Changes to a minibinder against a minor capsid protein

The target was a minor capsid protein from the Terrabacteria group.

Target sequence: MSGIRPIPKRLLIHSVEYEEYIQDDRWGDSFAPPVTIEFVRMEPATAMNRNTTREEVVAQHVLFIDRVFSKPFVQMKEKSKVTFQGKEYEVHKVNVHYTFGPDPHHYEVELV

Starting binder sequence: NNLRLLMDHLLIAIIQKQLADHEKAMDQLVKENASEERVRKVYEEAMAKAFRTIEAFRGLASKKILAAVSSWVRSVAHVEMVPAIKRIRAQNQ

Predicted starting complex, target first:
């Protein structure tokens, strides 16, 4: 069954460090060890602004993660830490985009 | 066959063709050493066309596919324009 093509690999030129948020009522919140996610795309949120209301423009960047080319293909968790070029961001919202199958086509991650 | 499923497939096919054409247009503009103004104009026209198409399918295609296609267009189209401009600037230094 045909679906949406993957995000072209030549556009996925970035890597990020991802530290998954772990909520622990007993020991306090923490982060998992860093995982490098390769072949992703970081874009300034202002470049995407036309798709976001003024009240919802809290993100500084939008991160695209593609099922076919990004390694690993990770669904991020809110409150997790993303480091890009030495700067830390917090995962604010994860938009999961499906096509026809049960697996996501890509993630569109809003970072603050 | 479900009419909505047909509309989903048709929307995807049309948008994928438009984006393939946009990619070729950006690459050609870089090869021609086109002005940055020309690159931005071509990008704006391509985006307007893509989102007009998406809007024409609102209510016809499923919400899921409309959202995924819109997100995919944003991930591809905008990004193609920015590298094209950087390549042209590099060529002109």
């Amino acid at each position: 069954m045909s679906g949406i093509r993957p995000i072209p690999k030549r556009l996925l030129i970035h890597s990020v460090e991802y530290e998954e948020y772990i909520q622990d009522d007993r020991w306090g919140d923490s982060f998992a060890p860093p995982v490098t996610i390769e072949f992703v795309r970081m874009e300034p949120a202002t470049a995407m602004n036309r798709n976001t209301t003024r009240e919802e423009v809290v993100a500084q960047h939008v991160l695209f993660i593609d099922r076919v080319f990004s390694k690993p293909f990770v669904q991020m968790k809110e409150k997790s830490k993303v480091t890009f070029q030495g700067k830390e961001y917090e995962v604010h919202k994860v938009n999961v985009h499906y096509t026809f199958g049960p697996d996501p086509h890509h993630y569109e991650v809003e970072l603050v | 066959n479900n009419l909505r499923l047909l509309m989903d497939h048709l929307l995807i096919a049309i948008i994928q063709k438009q984006l393939a054409d946009h990619e070729k247009a950006m690459d050609q503009l870089v090869k021609e050493n086109a002005s940055e103004e020309r690159v931005r104009k071509v990008y704006e026209e391509a985006m307007a066309k893509a989102f007009r198409t998406i809007e024409a399918f609102r209510g016809l295609a499923s919400k899921k596919i409309l959202a995924a296609v819109s997100s995919w267009v944003r991930s591809v189209a905008h990004v193609e324009m920015v590298p094209a401009i950087k390549r042209i600037r590099a060529q002109n230094q």

All structures and binding effects described here were computed, and none was measured.

Step 1. L5D put aspartate in place of Leu5, which lay in the binder's first helix against target Phe100. Scored against the starting design, which served as the baseline, the variant was predicted to be strongly detrimental. It could not be placed reliably on the target, probably because a charged carboxylate is a poor substitute for leucine beside an aromatic ring.

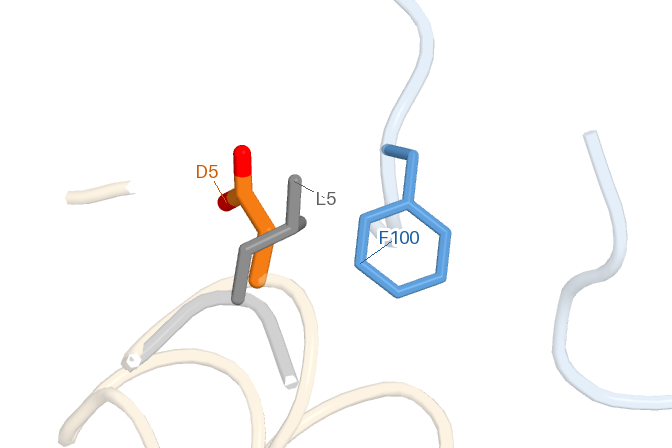
L5D overlaid on the baseline pose, with the old side chain in gray, the new one in orange and target Phe100 in blue. Throughout, dashed lines are the polar contacts of just the one model drawn; the discussion ignores those that don't recur across predictions.

Step 2. I65Y changed Ile65, a third-helix residue resting on target Thr99 and Phe100. The prediction marked this variant as sharply affinity-lowering. No trustworthy complex emerged, and the tyrosine ring may have been too large for the space along that target loop.

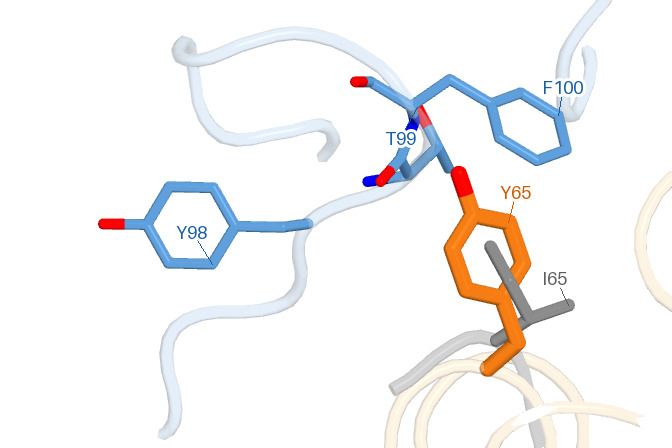
I65Y overlaid on the baseline pose beside target Tyr98, Thr99 and Phe100.

Step 3. E80K reversed the charge of Glu80, which formed a salt bridge from the third helix to target Arg10. As modeled, the change appeared to impair binding severely. The binding mode became uncertain, plausibly because an attractive pair had turned into two positive charges.

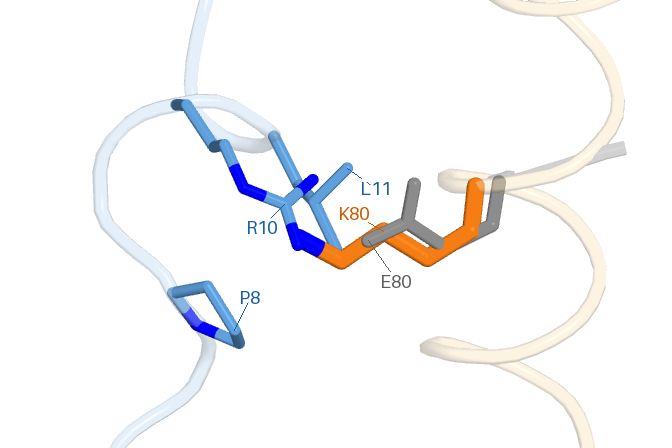
E80K overlaid on the baseline pose near target Pro8, Arg10 and Leu11.

Step 4. V76M lengthened Val76, a third-helix residue touching target Leu11. Applied to this binder, it was predicted to be highly detrimental to binding. There was no dependable pose to inspect, though a long, flexible methionine may fit this spot less well than a compact valine.

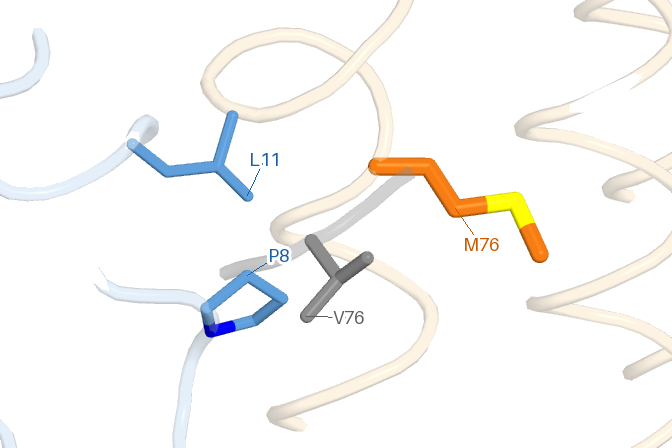
V76M overlaid on the baseline pose next to target Pro8 and Leu11.

Step 5. P83E replaced Pro83, which sat in the third helix without any consistent target contact. Scoring suggested much better predicted binding, and the variant became the baseline. Glu83 lay against target Arg41 and formed a salt bridge with it. Binder His78 also gained contact with target Met48 and a hydrogen bond to the backbone of target Ala47, although binder Lys86 now sat near the similarly charged Arg41. Both the new charge pair and the removal of a helix-distorting proline may have helped.

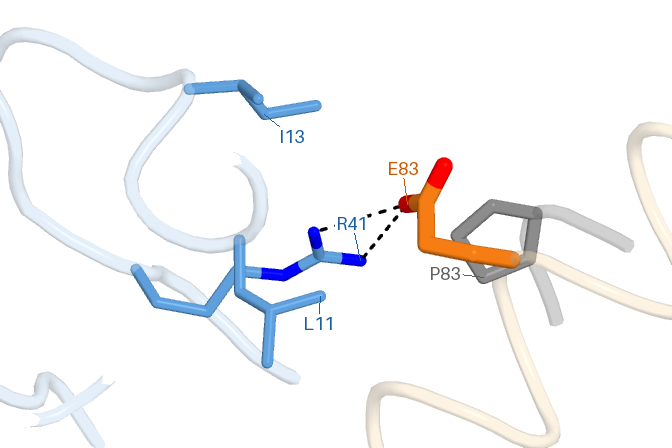
P83E with target Leu11, Ile13 and Arg41.

Step 6. I65L exchanged Ile65, the binder's contact with target Thr99 and Phe100, for its isomer. The computed verdict was strongly detrimental. The variant had no convincing placement on the target. Since size and hydrophobicity hardly differed, the position of the side-chain branch probably mattered.

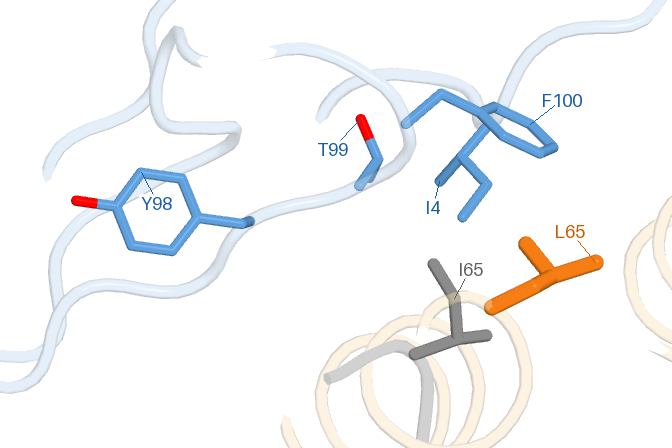
I65L among target Ile4, Tyr98, Thr99 and Phe100.

Step 7. E80R put arginine in place of Glu80, which paired with target Arg10 and also touched target Leu11 in this baseline. The variant was classed as greatly lowering predicted affinity. Its pose was unresolved, as with lysine, and the two results together suggest that a positive charge facing Arg10 is unfavorable.

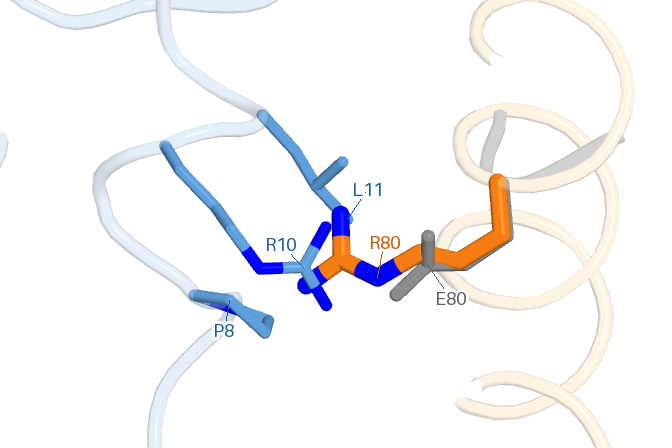
E80R overlaid on the baseline pose near target Pro8, Arg10 and Leu11.

Step 8. I12V shortened Ile12, which reached from the first helix to target Gly3, Ile4 and Phe100. In the model, binding appeared essentially unaffected, and the change was not kept. Val12 lost Gly3 but still met Ile4 and Phe100, so those hydrophobic side chains were likely its more important partners.

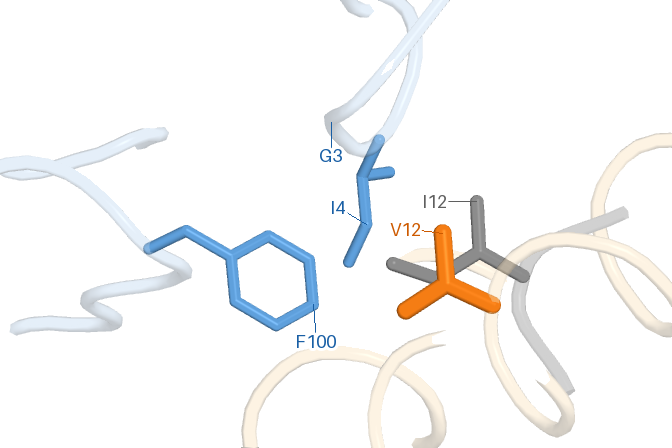
I12V with target Gly3, Ile4 and Phe100.

Step 9. D8I swapped Asp8, another first-helix neighbor of target Phe100, for a hydrophobic residue. In this binder, the change was predicted to be very damaging to binding. No reliable complex was available to explain why. Sitting beside an aromatic ring evidently did not guarantee that a position would accept isoleucine.

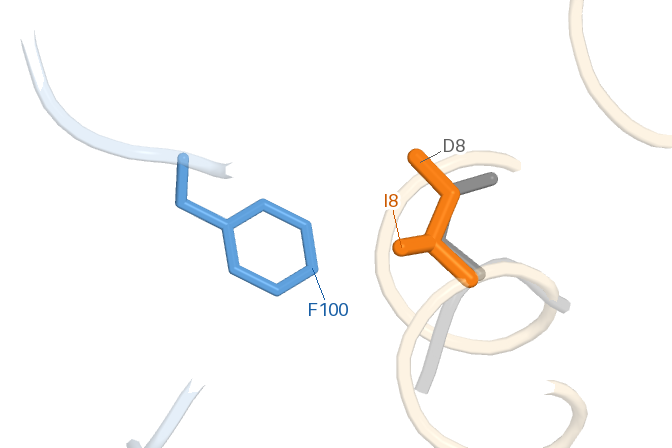
D8I overlaid on the baseline pose beside target Phe100.

Step 10. I65V trimmed one carbon from Ile65 where it met target Thr99 and Phe100. Scoring pointed to poorer predicted binding. Val65 only grazed Phe100 and no longer reached Thr99, while binder Ala68 settled against target His97. The penalty was milder than with leucine or tyrosine, suggesting that valine had suitable branching but too little reach.

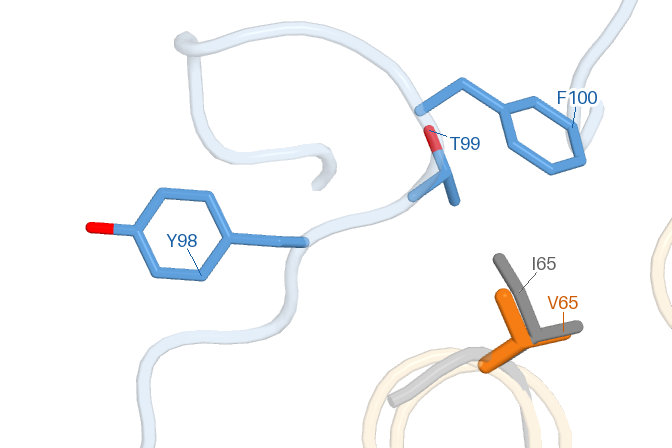
I65V beside target Tyr98, Thr99 and Phe100.

Step 11. V76F put an aromatic ring in place of Val76, which only brushed target Pro8 and Leu11 in this baseline. Once scored, the variant was predicted to be detrimental. Phe76 made fuller contact with both residues and binder His78 gained a hydrogen bond to target Glu43, but binder Gln16 lost its packing against target Arg5. Taken with the methionine result, this hints that extra bulk here disturbed the fit elsewhere.

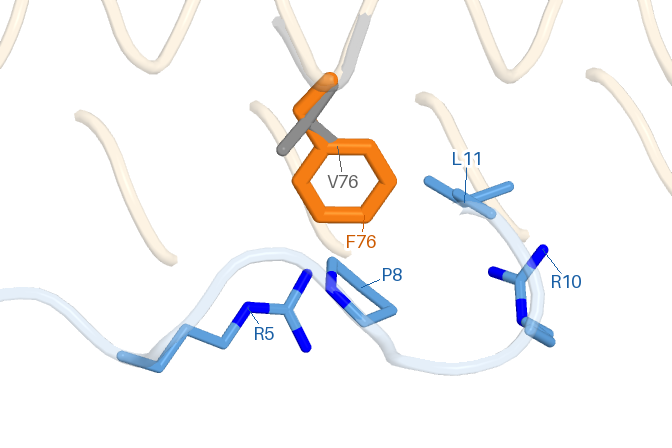
V76F with target Arg5, Pro8, Arg10 and Leu11.

Step 12. H9M replaced His9, which leaned on target Phe100 from the first helix. The prediction labeled the variant affinity-preserving, and the baseline kept histidine. Met9 made only glancing contact with Phe100, so close packing from this position probably contributed little.

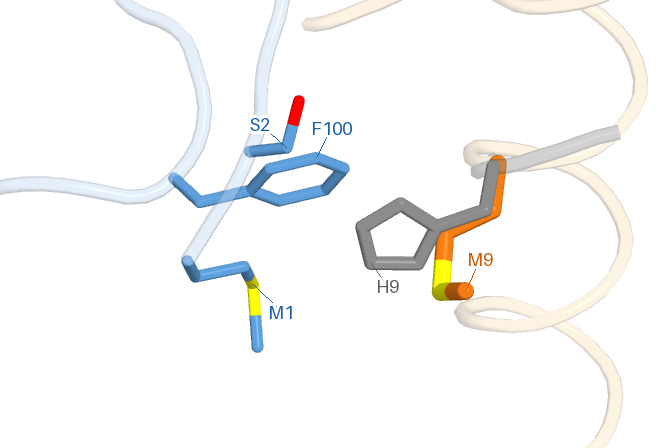
H9M near target Met1, Ser2 and Phe100.

Step 13. R74V changed Arg74 in the third helix, which touched target Met48, formed a salt bridge with target Glu108 and lay near the positive target Arg54. The modeled change appeared to leave binding about where it was, and it was not carried forward. Val74 retained only the Met48 contact, and binder His78 lost its hydrogen bond to the backbone of target Ala47. Losing an attraction and a repulsion together may have roughly canceled out.

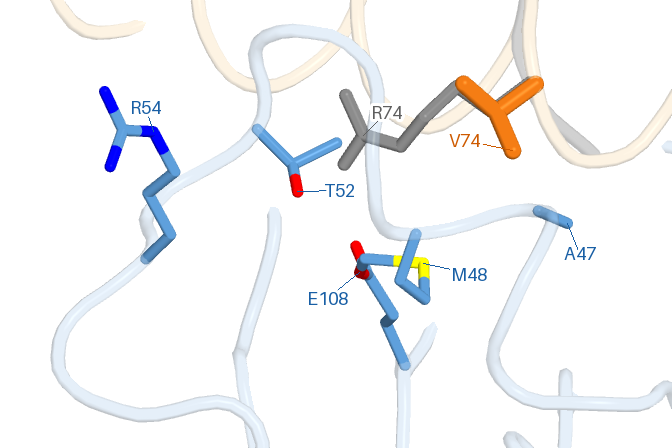
R74V with target Ala47, Met48, Thr52, Arg54 and Glu108.

Step 14. W72Y replaced Trp72, a third-helix residue that covered target Ile4 and Arg5 and hydrogen-bonded to the Arg5 backbone. Applied to the baseline, it was predicted to be highly beneficial for binding, and it was kept alongside P83E. Tyr72 contacted target Ile4, Arg5, Pro6, Ile7 and His105, and its hydrogen bond went to the Pro6 backbone. The smaller ring with its terminal hydroxyl seemed to match this loop better, even though binder His78 lost its bond to the backbone of target Ala47.

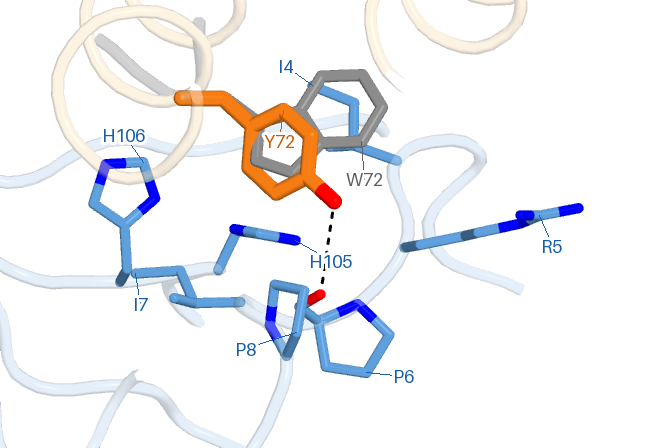
W72Y with the target stretch from Ile4 to Pro8, plus His105 and His106.

Step 15. S75I enlarged Ser75, a small polar residue in the third helix facing target Ile7 and Phe64. Scoring indicated better predicted binding, and the change joined the baseline. Ile75 kept Phe64 but not Ile7. Elsewhere, binder His9 gained a hydrogen bond to the backbone of target Ser2, binder His78 came against target Glu43, and binder Glu23 lost its packing on target Arg10. A nonpolar side chain was probably the better companion for Phe64, although the shifts elsewhere may have contributed.

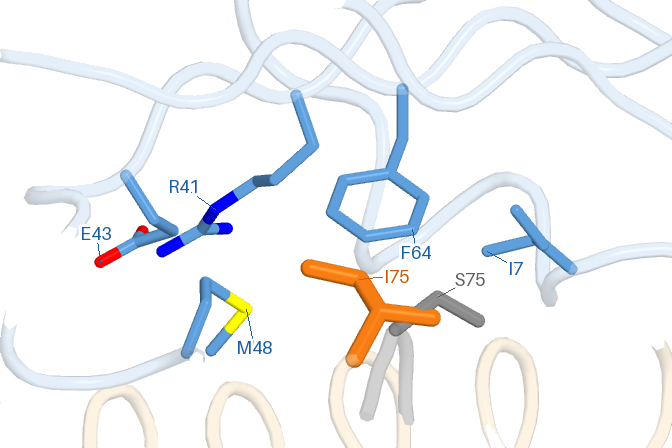
S75I among target Ile7, Arg41, Glu43, Met48 and Phe64.

Step 16. A68Q extended Ala68, a third-helix residue in light contact with target Ile4, His97, Tyr98, Thr99 and His106. The computed verdict on this variant was detrimental. Gln68 pressed against target Ile4, His97, Tyr98, Thr99 and His105, hydrogen-bonding to the last, and binder Gln16 and Ile75 picked up contacts too. However, binder Val69 lost target Ile4, and binder His9 lost its bond to target Ser2. Glutamine may have wedged into a tight space and displaced its neighbors.

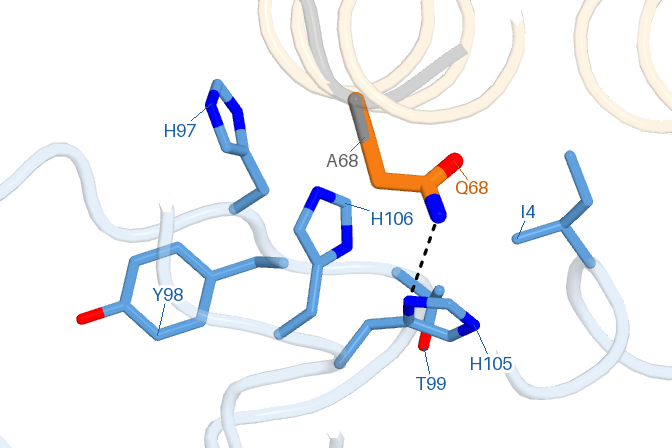
A68Q surrounded by target Ile4, His97, Tyr98, Thr99, His105 and His106.

Step 17. A67S added a hydroxyl to Ala67, which just reached target His97 from the third helix. The variant was annotated as preserving predicted affinity and was not adopted. Ser67 hydrogen-bonded to His97, while the bond from binder His9 to target Ser2 disappeared. The trade may have been even, and a new hydrogen bond often gains little when it replaces one to water.

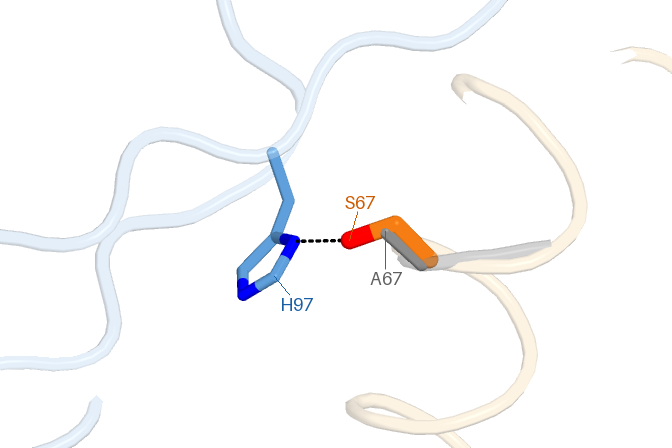
A67S next to target His97.

Step 18. A68S placed serine at Ala68, with its faint contacts to target Ile4, His97, Tyr98, Thr99 and His106. As modeled, it appeared to make no real difference to binding, so alanine stayed. Ser68 formed a hydrogen bond to the backbone of target Tyr98. Set beside the glutamine result, this suggests that size mattered more than polarity here.

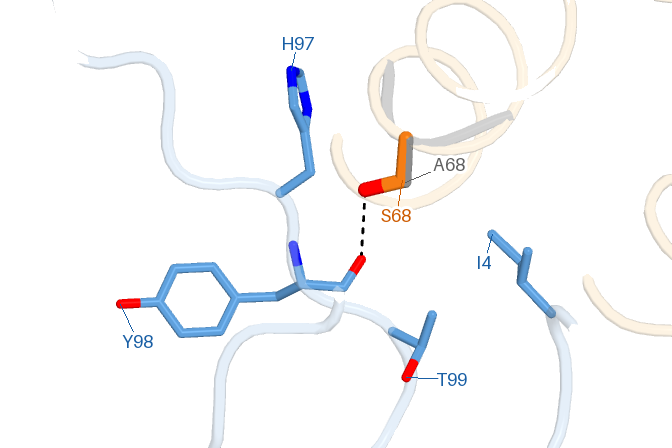
A68S with target Ile4, His97, Tyr98 and Thr99.

Step 19. I75L moved the side-chain branch of Ile75, which rested on target Phe64. For this binder, the change was predicted to be neutral for binding, and the baseline stood. Leu75 touched target Ile7 and Met48 as well as Phe64. Unlike binder position 65, this site seemed to care more about hydrophobic character than exact shape.

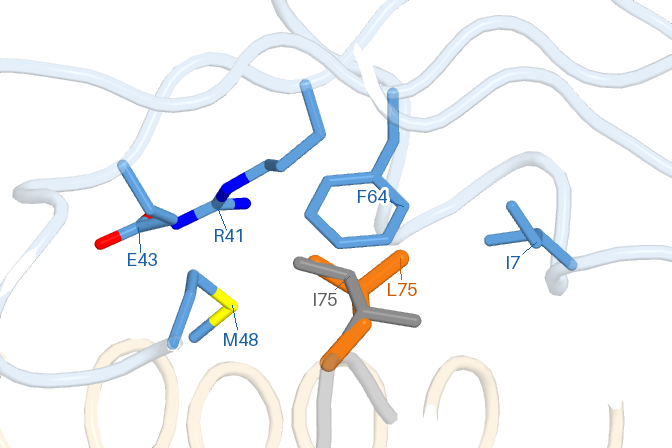
I75L among target Ile7, Arg41, Glu43, Met48 and Phe64.

The best design overall carried P83E, W72Y and S75I. It ranked far above the start in predicted binding, and its interface was modeled with confidence.

Final binder sequence: NNLRLLMDHLLIAIIQKQLADHEKAMDQLVKENASEERVRKVYEEAMAKAFRTIEAFRGLASKKILAAVSSYVRIVAHVEMVEAIKRIRAQNQ

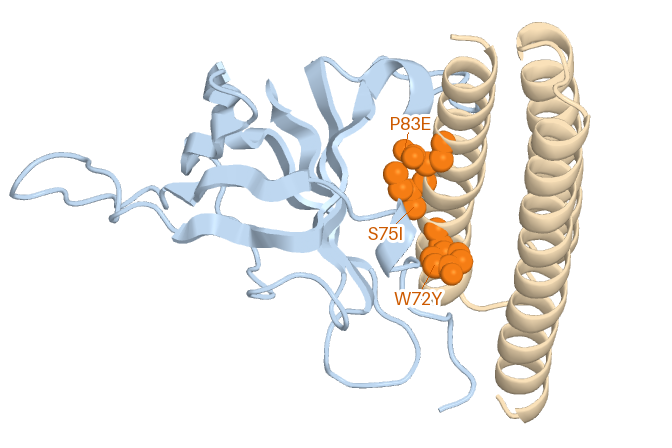
The whole final complex, with the target in pale blue, the binder in pale orange and the side chains changed by W72Y, S75I and P83E as orange spheres.

For this target, the predictions favor closely fitted hydrophobic residues around target Phe100, particularly leucine at binder position 5 and isoleucine at 65, where every alternative tried did worse. Binder positions 9 and 12 were more forgiving, while position 8 favored aspartate over isoleucine. In the middle of the third helix, the predictions favor tyrosine at 72 to lie along the target loop from Ile4 to Ile7 and bond to its backbone, and isoleucine or leucine at 75 to cover target Phe64. Compact residues suited the nearby binder positions, with alanine or serine at 68 and valine at 76.

Farther along that helix, the predictions favor glutamates at binder positions 80 and 83, opposite target Arg10 and Arg41, whereas the salt bridge from binder Arg74 appeared dispensable. Binder Ser71 hydrogen-bonded to target His97, His106 and Glu108, and binder His78 to target Glu43, but neither position was varied. The predictions argue against a positive charge at binder position 80, aspartate at 5, proline at 83 and added bulk at 68 or 76, even when that bulk makes more contact with the target.